# An antibody Fv against the TrpR-like protein YerC/YecD

The target was the TrpR-like protein YerC/YecD from Bacillota.

Target sequence: MQIDKLRGKSLDQLFDAILTLKDREECYRFFDDLCTMGEVQSLSQRLEVARMLMAGQTYHQIEEDTGASTATISRVKRCINFGADGYKMTIDRLEENK

Starting Fv, with its heavy chain (HC) and light chain (LC) each numbered sequentially: VH: QVQLQESGPGLVKPSETLSLTCTVSGFDIKEYAVHWVRQAPGKGLEWLGVIDGSGNADYNTPFTSRLTISVDTSKNQFSLKLSSVTAADTAVYYCARVVTLAIKHWGQGTLVTVSS VL: EIVLTQSPDFQSVTPKEKVTITCRASQSIGLSLHWYQQKPDQSPKLLIKHANKLQSGIPSRFSGSGSGTDFTLTINSLEAEDAATYYCQQSFDNPLTFGQGTKLEIK

Predicted structure:
């Protein structure tokens, strides 16, 4: 994983903080303090692109709905196909009852 | 619950156009695309293409000149038309829904026979 | 196009025994391989997604393994109801493609 280059106490602490969040409202509060609005929007966009790709949507629909560039969509697809399975793992959990 | 159901005439004459309808319920067609797959009798499965809820379709290469997939969002209906059919197009035709990369939901399938 | 080759094409198996079906991809597809069961005159039924994720309602005697180019579907302690044709399918790239199928019969 590319993120292995950043492993350490500081990054572990960030993930431990995220793991303490108990509901959606606590996520809104933590990420509001932690991130810029642009950062939150970018994270949200990449996740929706991944969800739509995994739902079998066309690139055209994904561009139309998310505003993501073809470069962004292609990068997310490579992460789904060749990455650390983070998108597959989390989106499977989100879509479990659909 | 998610349902997909194919319908159309069971018999089509050679050189004519095969037309099928898939009626869906239990999911938002803006969130999930519909795929078409066929299976010739005693043979394997062949992916034909995909369409989104806005009407954008992608086709498997051998079919790009003969296949049209469309949607009527007011009826939750998808349509498949395959022109210039031959006996090789005799198959069970399925519409299907992909969830998290896998084809989770399949219609019952409808047999189309191409015969004089 | 990604070609999936299953082995064997056909197998006759004694109940209670272990069955192994293989699927080989013409290029690496990571974990983007899914397994389906199809009984006569029925639609395919998803058994396993992402190479090894058993679907809800599928008996635990079914399991999947592998990554990259080589994948295996295993049925531990075969039951009579498992007589069917089994297909692998890749979702790594369009067009989606399927293996040619493996037909299991019960002795």
């Amino acid at each position: 994983m590319q993120i292995d280059k950043l492993r350490g106490k500081s990054l572990d602490q960030l993930f431990d903080a995220i793991l303490t969040l108990k509901d959606r409202e606590e996520c809104y509060r933590f990420f509001d303090d932690l991130c810029t609005m642009g950062e939150v929007q970018s994270l949200s966009q990449r996740l929706e692109v991944a969800r739509m790709l995994m739902a079998g949507q066309t690139y055209h629909q994904i561009e139309e709905d998310t505003g993501a560039s073809t470069a962004t969509i292609s990068r997310v697809k490579r992460c789904i196909n060749f990455g650390a399975d983070g998108y597959k793992m989390t989106i499977d959990r989100l879509e479990e009852n659909k | 619950q998610v349902q997909l159901q194919e319908s159309g005439p069971g018999l089509v004459k050679p050189s004519e156009t095969l037309s099928l309808t898939c009626t869906v319920s239990g999911f938002d067609i803006k969130e999930y695309a519909v795929h078409w797959v066929r299976q010739a009798p005693g043979k394997g499965l062949e992916w034909l293409g995909v369409i989104d809820g806005s009407g954008n379709a992608d086709y498997n290469t051998p079919f790009t000149s003969r296949l049209t997939i469309s949607v009527d969002t007011s009826k939750n209906q998808f349509s498949l038309k395959l022109s210039s059919v031959t006996a090789a197009d005799t198959a069970v035709y399925y519409c299907a829904r992909v969830v998290t990369l896998a084809i989770k939901h399949w219609g019952q399938g409808t047999l189309v026979t191409v015969s004089s | 196009e990604i070609v999936l080759t299953q082995s064997p094409d056909f197998q006759s198996v004694t109940p209670k025994e272990k069955v192994t079906i293989t699927c080989r991809a013409s290029q690496s597809i990571g974990l983007s391989l899914h397994w389906y069961q199809q009984k006569p005159d029925q639609s395919p039924k998803l058994l396993i997604k992402h190479a090894n994720k058993l679907q809800s309602g599928i008996p635990s005697r079914f399991s999947g393994s592998g990554s990259g180019t080589d994948f295996t579907l295993t049925i531990n302690s075969l039951e009579a109801e498992d007589a069917a044709t089994y297909y692998c399918q890749q979702s790594f790239d369009n067009p989606l493609t399927f293996g040619q199928g493996t037909k299991l019969e019960i002795k």

All structures and binding changes here came from a computer model's assessment of each mutant's interface, and none was measured.

## CDR-H2 and the tip of CDR-H3

The first mutant changed HC serine 54 to lysine in CDR-H2, where the serine had hydrogen-bonded to target Gln61 through both backbone and side chain. Computed binding stayed about level, and the starting design remained the parent, the best design so far and the base for the next swap. The lysine lay against target Gln61 and Glu64 and formed salt bridges with Glu64 and Asp65. These probably just made up for the lost hydrogen bonds.

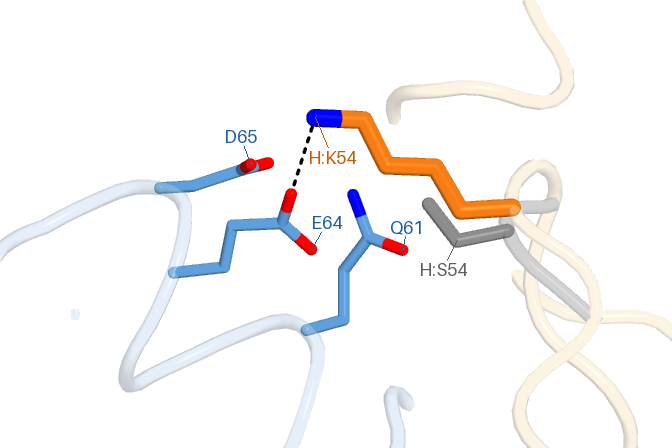
HC serine 54 (gray) to lysine (orange), with target Gln61, Glu64 and Asp65 in blue. The close-ups each come from a single predicted structure, whose polar contacts are dashed; the text goes by what most predictions agree on, which may be fewer bonds.

In CDR-H3, HC leucine 101 was swapped to isoleucine. The leucine had rested on target Met54 and Lys88 and shared a backbone-to-backbone hydrogen bond with Met54. The swap was predicted to weaken binding. The mutant could not be placed reliably on the target, so its contacts were unknown. Isoleucine branches closer to the backbone than leucine, which may have been awkward where the two main chains met.

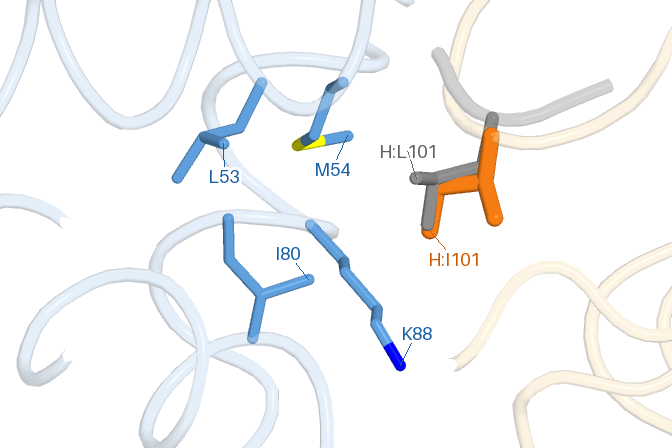
HC leucine 101 to isoleucine, with target Leu53, Met54, Ile80 and Lys88.

Next door, HC threonine 100 was changed to lysine. The threonine had sat among target Met54, Ile91, Asp92 and Glu95, hydrogen-bonding to Asp92 and, backbone to backbone, to Met54. Computed binding went down, and no trustworthy bound arrangement emerged. Despite the acidic residues nearby, lysine was perhaps too long for a partly hydrophobic site that had held a compact side chain.

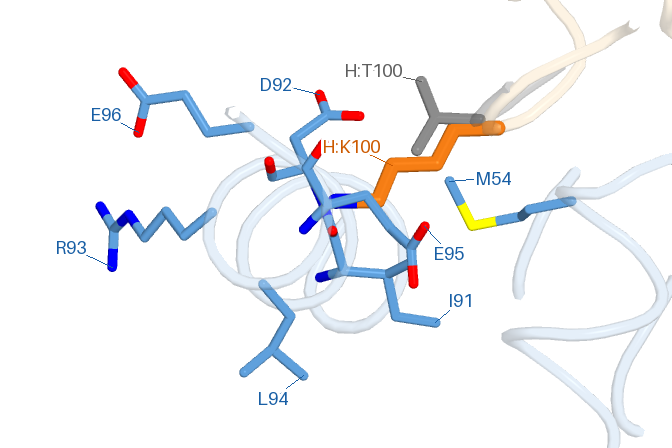
HC threonine 100 to lysine, overlaid on the parent's pose near target Met54, Ile91, Asp92 and Glu95.

## CDR-L3, CDR-L1 and the heavy chain loops

One mutant combined HC valine 99 to phenylalanine with LC phenylalanine 92 to tyrosine. The valine had only grazed target Met54, Glu95 and Lys98. LC Phe92, in CDR-L3, had leaned on target Asn81 and Phe82, its backbone hydrogen-bonded to Asn81. This mutant was predicted to bind more weakly. Its position on the target was uncertain, and either the added ring or the added hydroxyl could have been responsible.

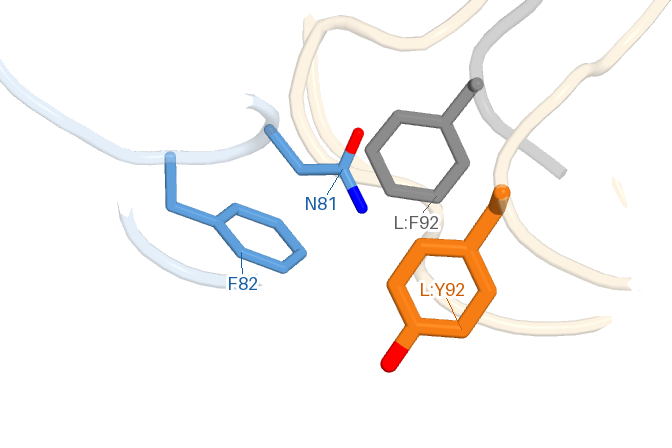
LC phenylalanine 92 to tyrosine, beside target Asn81 and Phe82.

HC glutamate 31 to valine was tried together with HC aspartate 52 to leucine. The glutamate's backbone had hydrogen-bonded to target Gln57, while the aspartate had hydrogen-bonded to target Thr58 and touched both Thr58 and Gln61. The pair was expected to reduce affinity, and it gave no dependable structure. Putting hydrophobic side chains beside a polar patch was a plausible cause, although the two swaps were not separated.

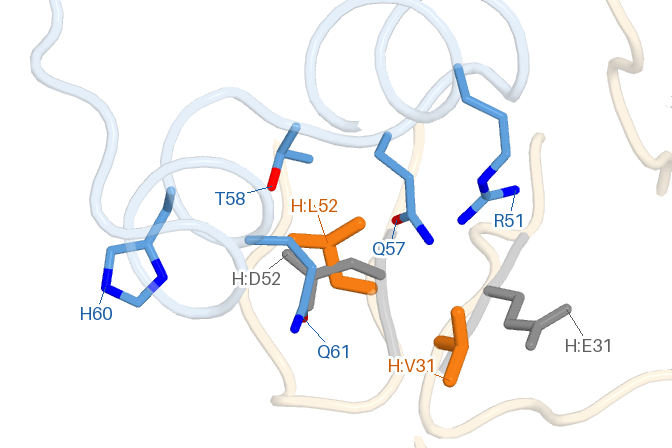
HC aspartate 52 to leucine and HC glutamate 31 to valine, overlaid on the parent's pose near target Arg51, Gln57, Thr58, His60 and Gln61.

Another pairing was HC asparagine 56 to tyrosine with LC phenylalanine 92 to alanine. The asparagine had touched and hydrogen-bonded to target His60, and the phenylalanine had lain against target Asn81 and Phe82. Computed binding went up, and this double mutant became the parent.

HC Tyr56 packed against target Thr58 and His60, while LC Ala92 kept only the backbone bond to target Asn81. Nearby, HC His35 gained a hydrogen bond to the backbone of target Gly56, HC Asp52 gained one to target His60, and HC Val50 met target Thr58. HC Ser54 lost a bond to target Gln61. The tyrosine's broad ring may have seated the heavy chain better, but neither swap could be credited alone.

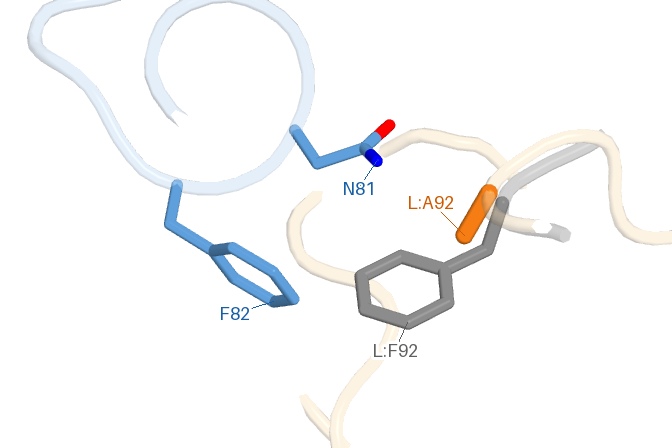
LC phenylalanine 92 to alanine, beside target Asn81 and Phe82.

On this parent, HC valine 99 to tryptophan was combined with LC serine 32 to tryptophan. The valine had scarcely reached target Met54 and Lys98, whereas the serine, in CDR-L1, had hydrogen-bonded to target Asn81 and Lys88. Computed binding fell steeply. With no credible complex to inspect, crowding by one or both of the large indole rings could only be suspected.

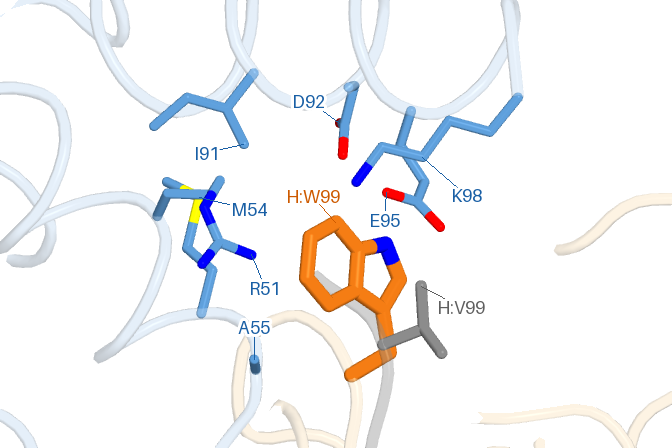
HC valine 99 to tryptophan, with target residues including Met54, Ala55, Glu95 and Lys98.

LC serine 32 to methionine, made alone, removed the same hydroxyl that had bonded to target Asn81 and Lys88. It was predicted to weaken binding. The methionine touched both residues without hydrogen-bonding to either, and HC Thr100 lost its hydrogen bond to target Asp92. Packing by a long, flexible side chain apparently did not repay the polar contacts given up.

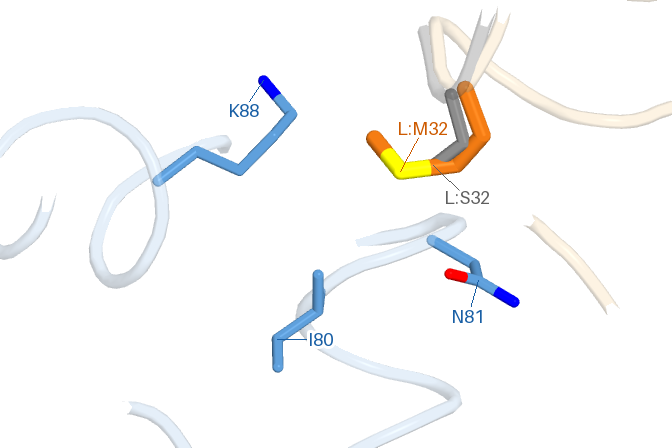
LC serine 32 to methionine, with target Ile80, Asn81 and Lys88.

## Around the target's Gly56 to Thr58 loop

HC serine 54, which in this parent hydrogen-bonded to target His60, was swapped to histidine. The mutant was predicted to bind more weakly. The histidine touched and hydrogen-bonded to target Gln61, but HC Ala33, His35 and Val50 lost contacts with target Gln57, Gly56 and Thr58, respectively. Since flexible lysine had been tolerated here in the starting design, the rigid ring may have been what nudged the heavy chain off this loop.

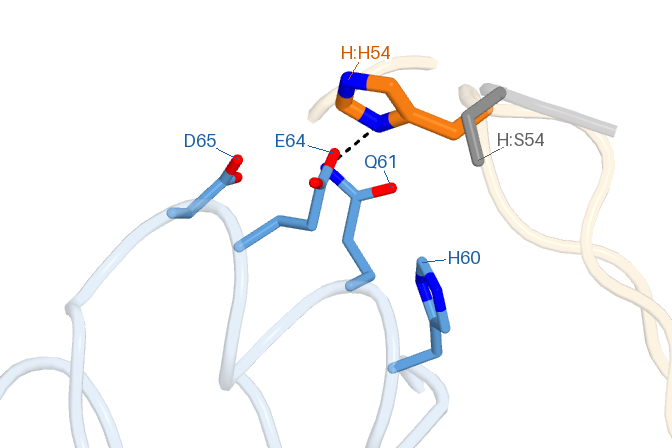
HC serine 54 to histidine, with target His60, Gln61, Glu64 and Asp65.

In CDR-H1, HC alanine 33 to glycine took away a methyl group that had rested on target Gln57. The swap was expected to reduce affinity. Glycine made only glancing contact with target Ala55, Gly56 and Gln57, and HC Asp52 stopped packing against target Thr58. The methyl had probably filled a small space against the loop, and glycine may also have loosened the CDR's backbone.

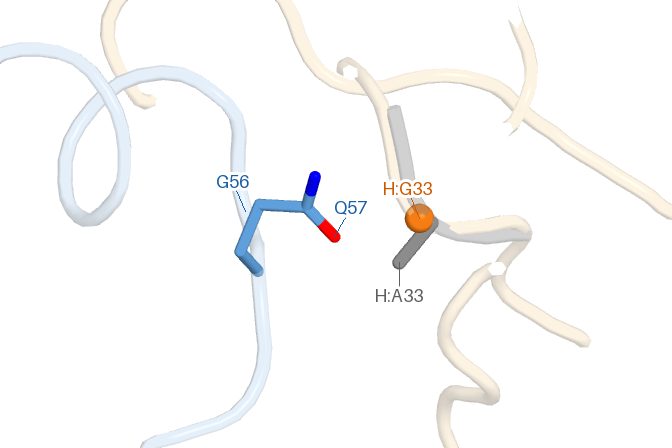
HC alanine 33 to glycine, next to target Gly56 and Gln57.

HC valine 98 to isoleucine lengthened a CDR-H3 side chain that had lain on target Ala55 and Gly56. This mutant was predicted to bind more tightly and took over as the parent. The isoleucine kept the same partners, while HC Thr100 added packing against target Asp92 and HC Leu101 reached target Ile80. The extra carbon seemed to improve the fit at the end of the target helix, helping the rest of CDR-H3 settle.

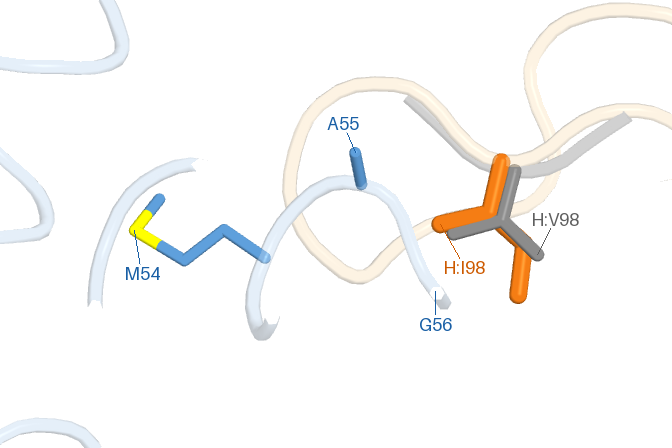
HC valine 98 to isoleucine, with target Met54, Ala55 and Gly56.

## The CDR-L1 and CDR-H2 flanks, with CDR-H3 between

LC leucine 31, which had only brushed target Asn81, Asp85 and Lys88, was changed to isoleucine. Computed binding hardly moved, and the swap was not kept. The isoleucine sat closer to target Asp85 and Lys88, but hydrophobic contact with these charged residues presumably offered little.

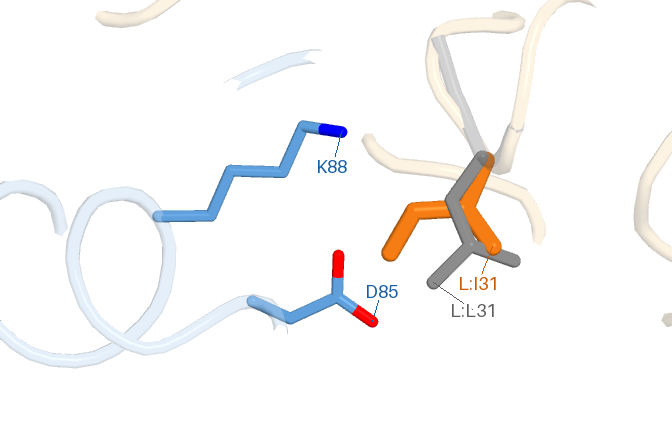
LC leucine 31 to isoleucine, near target Asp85 and Lys88.

HC aspartate 52 was then swapped to serine. The aspartate had hydrogen-bonded to target Thr58 and His60 and pressed against Thr58 and Gln61. The swap was predicted to strengthen binding and was carried forward. The serine touched and hydrogen-bonded to target Gln61, and HC Ser54 regained its own bond to that residue. HC Tyr56 now met target Gln61 and hydrogen-bonded to Glu64. A small, neutral side chain likely let CDR-H2 sit more comfortably against a helix that carried negative charge of its own.

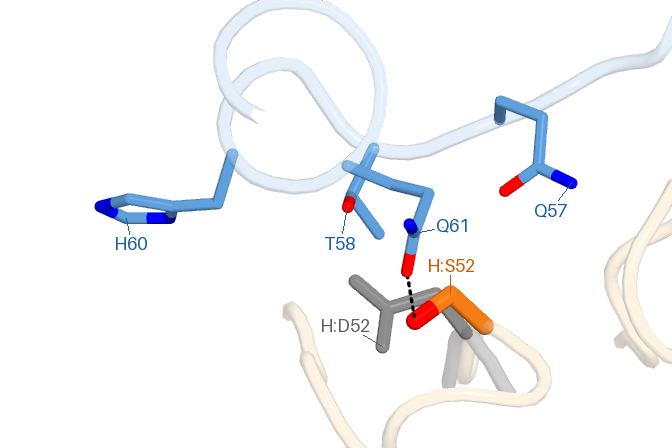
HC aspartate 52 to serine, with target Gln57, Thr58, His60 and Gln61.

At the base of CDR-H2, HC valine 50 to lysine replaced a residue that was by now in only faint contact with target Gly56 and Thr58. Computed binding dropped. The lysine hydrogen-bonded to the backbone of target Gly56 and Gln57 and lay against Thr58. Elsewhere, target Lys98 lost its contacts with HC Val99 and HC Lys104 and paired with HC Glu31. The contacts did not clearly explain the result, though partly burying a charge may have cost more than the new bonds returned.

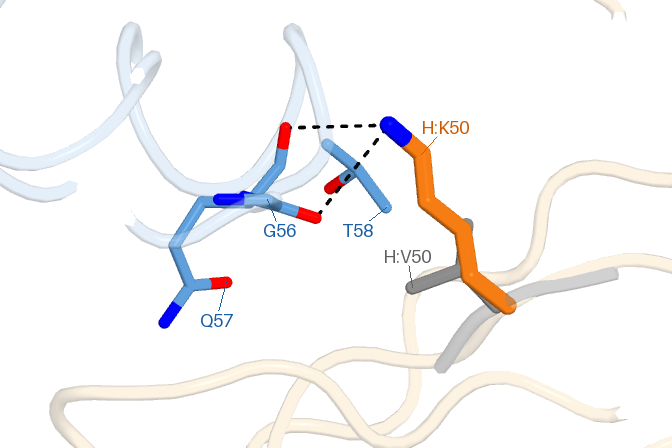
HC valine 50 to lysine, with target Gly56, Gln57 and Thr58.

HC aspartate 58 to glutamine was paired with HC threonine 100 to phenylalanine. The aspartate had touched target Thr58, and the threonine had nestled among target Met54, Ile91, Asp92 and Glu95, hydrogen-bonded to Asp92. Together the swaps were expected to reduce affinity greatly. Both new residues kept the old neighbors, but the side-chain bond to target Asp92 was gone, as was the bond from HC Tyr32 to target Glu95. Bulk at HC position 100 was a reasonable suspect given the earlier lysine mutant, although the glutamine could have contributed.

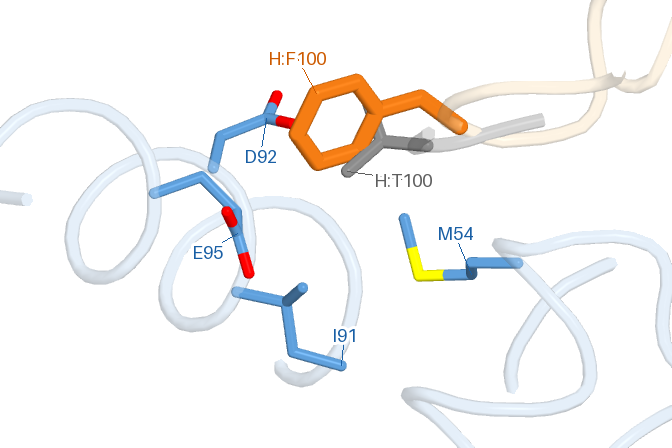
HC threonine 100 to phenylalanine, among target Met54, Ile91, Asp92 and Glu95.

Back in CDR-L1, LC serine 32, still hydrogen-bonded to target Asn81 and Lys88, was changed to arginine. Weaker binding was predicted. The arginine formed a salt bridge with target Asp85, bonded to the backbone of Ile80 and touched Asn81. However, HC Val99 lost its packing against target Glu95 and Lys98, and HC Thr100 came away from target Ile91. Making room for the long side chain may have unsettled CDR-H3.

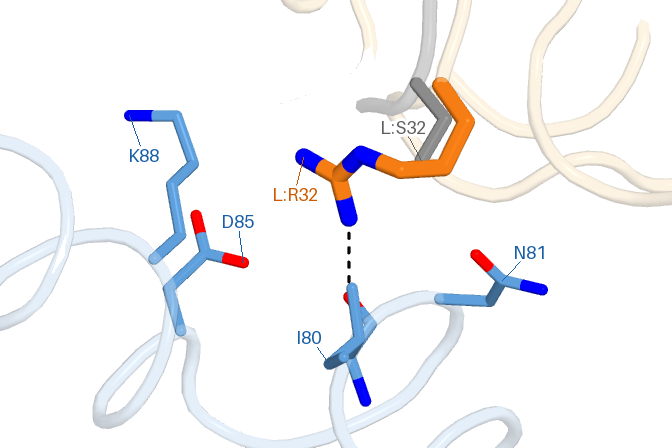
LC serine 32 to arginine, with target Ile80, Asn81, Asp85 and Lys88.

LC serine 32 to leucine put a branched hydrophobic group where the hydroxyl had bonded to target Asn81 and Lys88. Computed binding was essentially unchanged, so the parent kept its serine. The leucine packed against both target residues, and LC Ser91 gained a backbone hydrogen bond to target Lys77, while LC His50 lost its bond to target Asp92. Shorter and less flexible than methionine or arginine, leucine perhaps fitted well enough to break even.

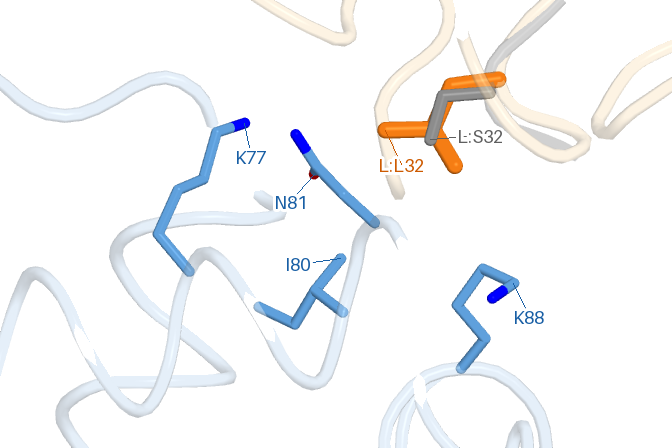
LC serine 32 to leucine, with target Lys77, Ile80, Asn81 and Lys88.

HC serine 52, which had touched and hydrogen-bonded to target Gln61, was swapped to phenylalanine. The mutant was predicted to bind far more weakly, and its placement on the target could not be trusted. An aromatic ring was probably too large and too nonpolar for this spot, a reading consistent with the earlier double mutant that carried leucine here.

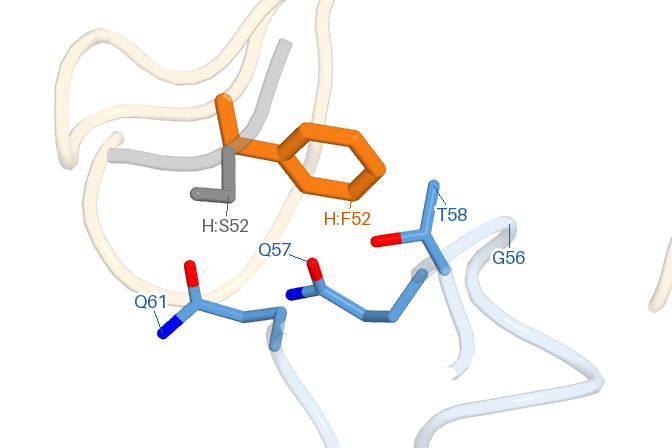
HC serine 52 to phenylalanine, with target Gly56, Gln57, Thr58 and Gln61.

## The whole interface

The best design carried HC aspartate 52 to serine, HC asparagine 56 to tyrosine, HC valine 98 to isoleucine and LC phenylalanine 92 to alanine. It was predicted to bind far more tightly than the starting Fv, with moderate confidence in the modelled interface.

Its sequence: VH: QVQLQESGPGLVKPSETLSLTCTVSGFDIKEYAVHWVRQAPGKGLEWLGVISGSGYADYNTPFTSRLTISVDTSKNQFSLKLSSVTAADTAVYYCARIVTLAIKHWGQGTLVTVSS VL: EIVLTQSPDFQSVTPKEKVTITCRASQSIGLSLHWYQQKPDQSPKLLIKHANKLQSGIPSRFSGSGSGTDFTLTINSLEAEDAATYYCQQSADNPLTFGQGTKLEIK

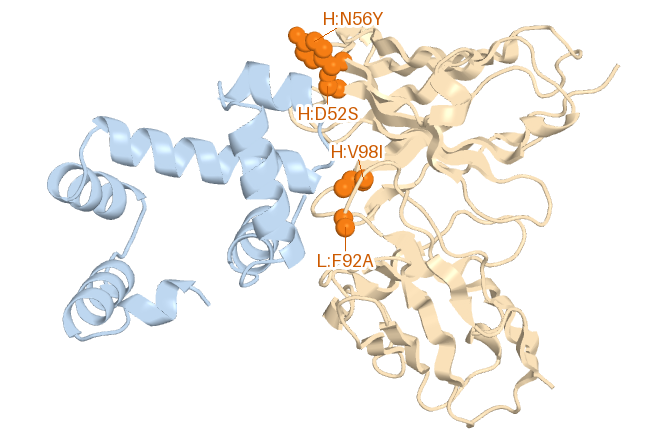
The final complex, with the target in pale blue, the Fv in pale orange and the side chains that differ from the start as orange spheres.

The predictions favored a closely fitted CDR-H3: HC Ile98 on target Ala55, HC Leu101 against target Met54, Ile80 and Lys88, and a compact HC Thr100 offering its hydroxyl to target Asp92. Along the target's Gly56 to Glu64 stretch, they favored a methyl at HC 33 and a small, neutral hydrogen-bonding residue at HC 52. Serine sufficed at HC 54, and tyrosine at HC 56 was favored in company with alanine at LC 92.

On the light chain, serine or leucine suited position 32, facing target Asn81 and Lys88. Salt bridges from LC Lys49 and Lys53 to target Asp92, and from LC Asp93 to target Lys77, also supported the modelled interface, though those positions were never varied.

The predictions disfavored lysine at HC 50 or 100, phenylalanine at HC 52, histidine at HC 54, glycine at HC 33, isoleucine at HC 101 and long side chains at LC 32. Aromatic residues at HC 99 or 100 also fared poorly, but were seen only in double mutants. Overall, modest adjustments of fit did better than long, charged side chains, even when those formed new salt bridges or hydrogen bonds.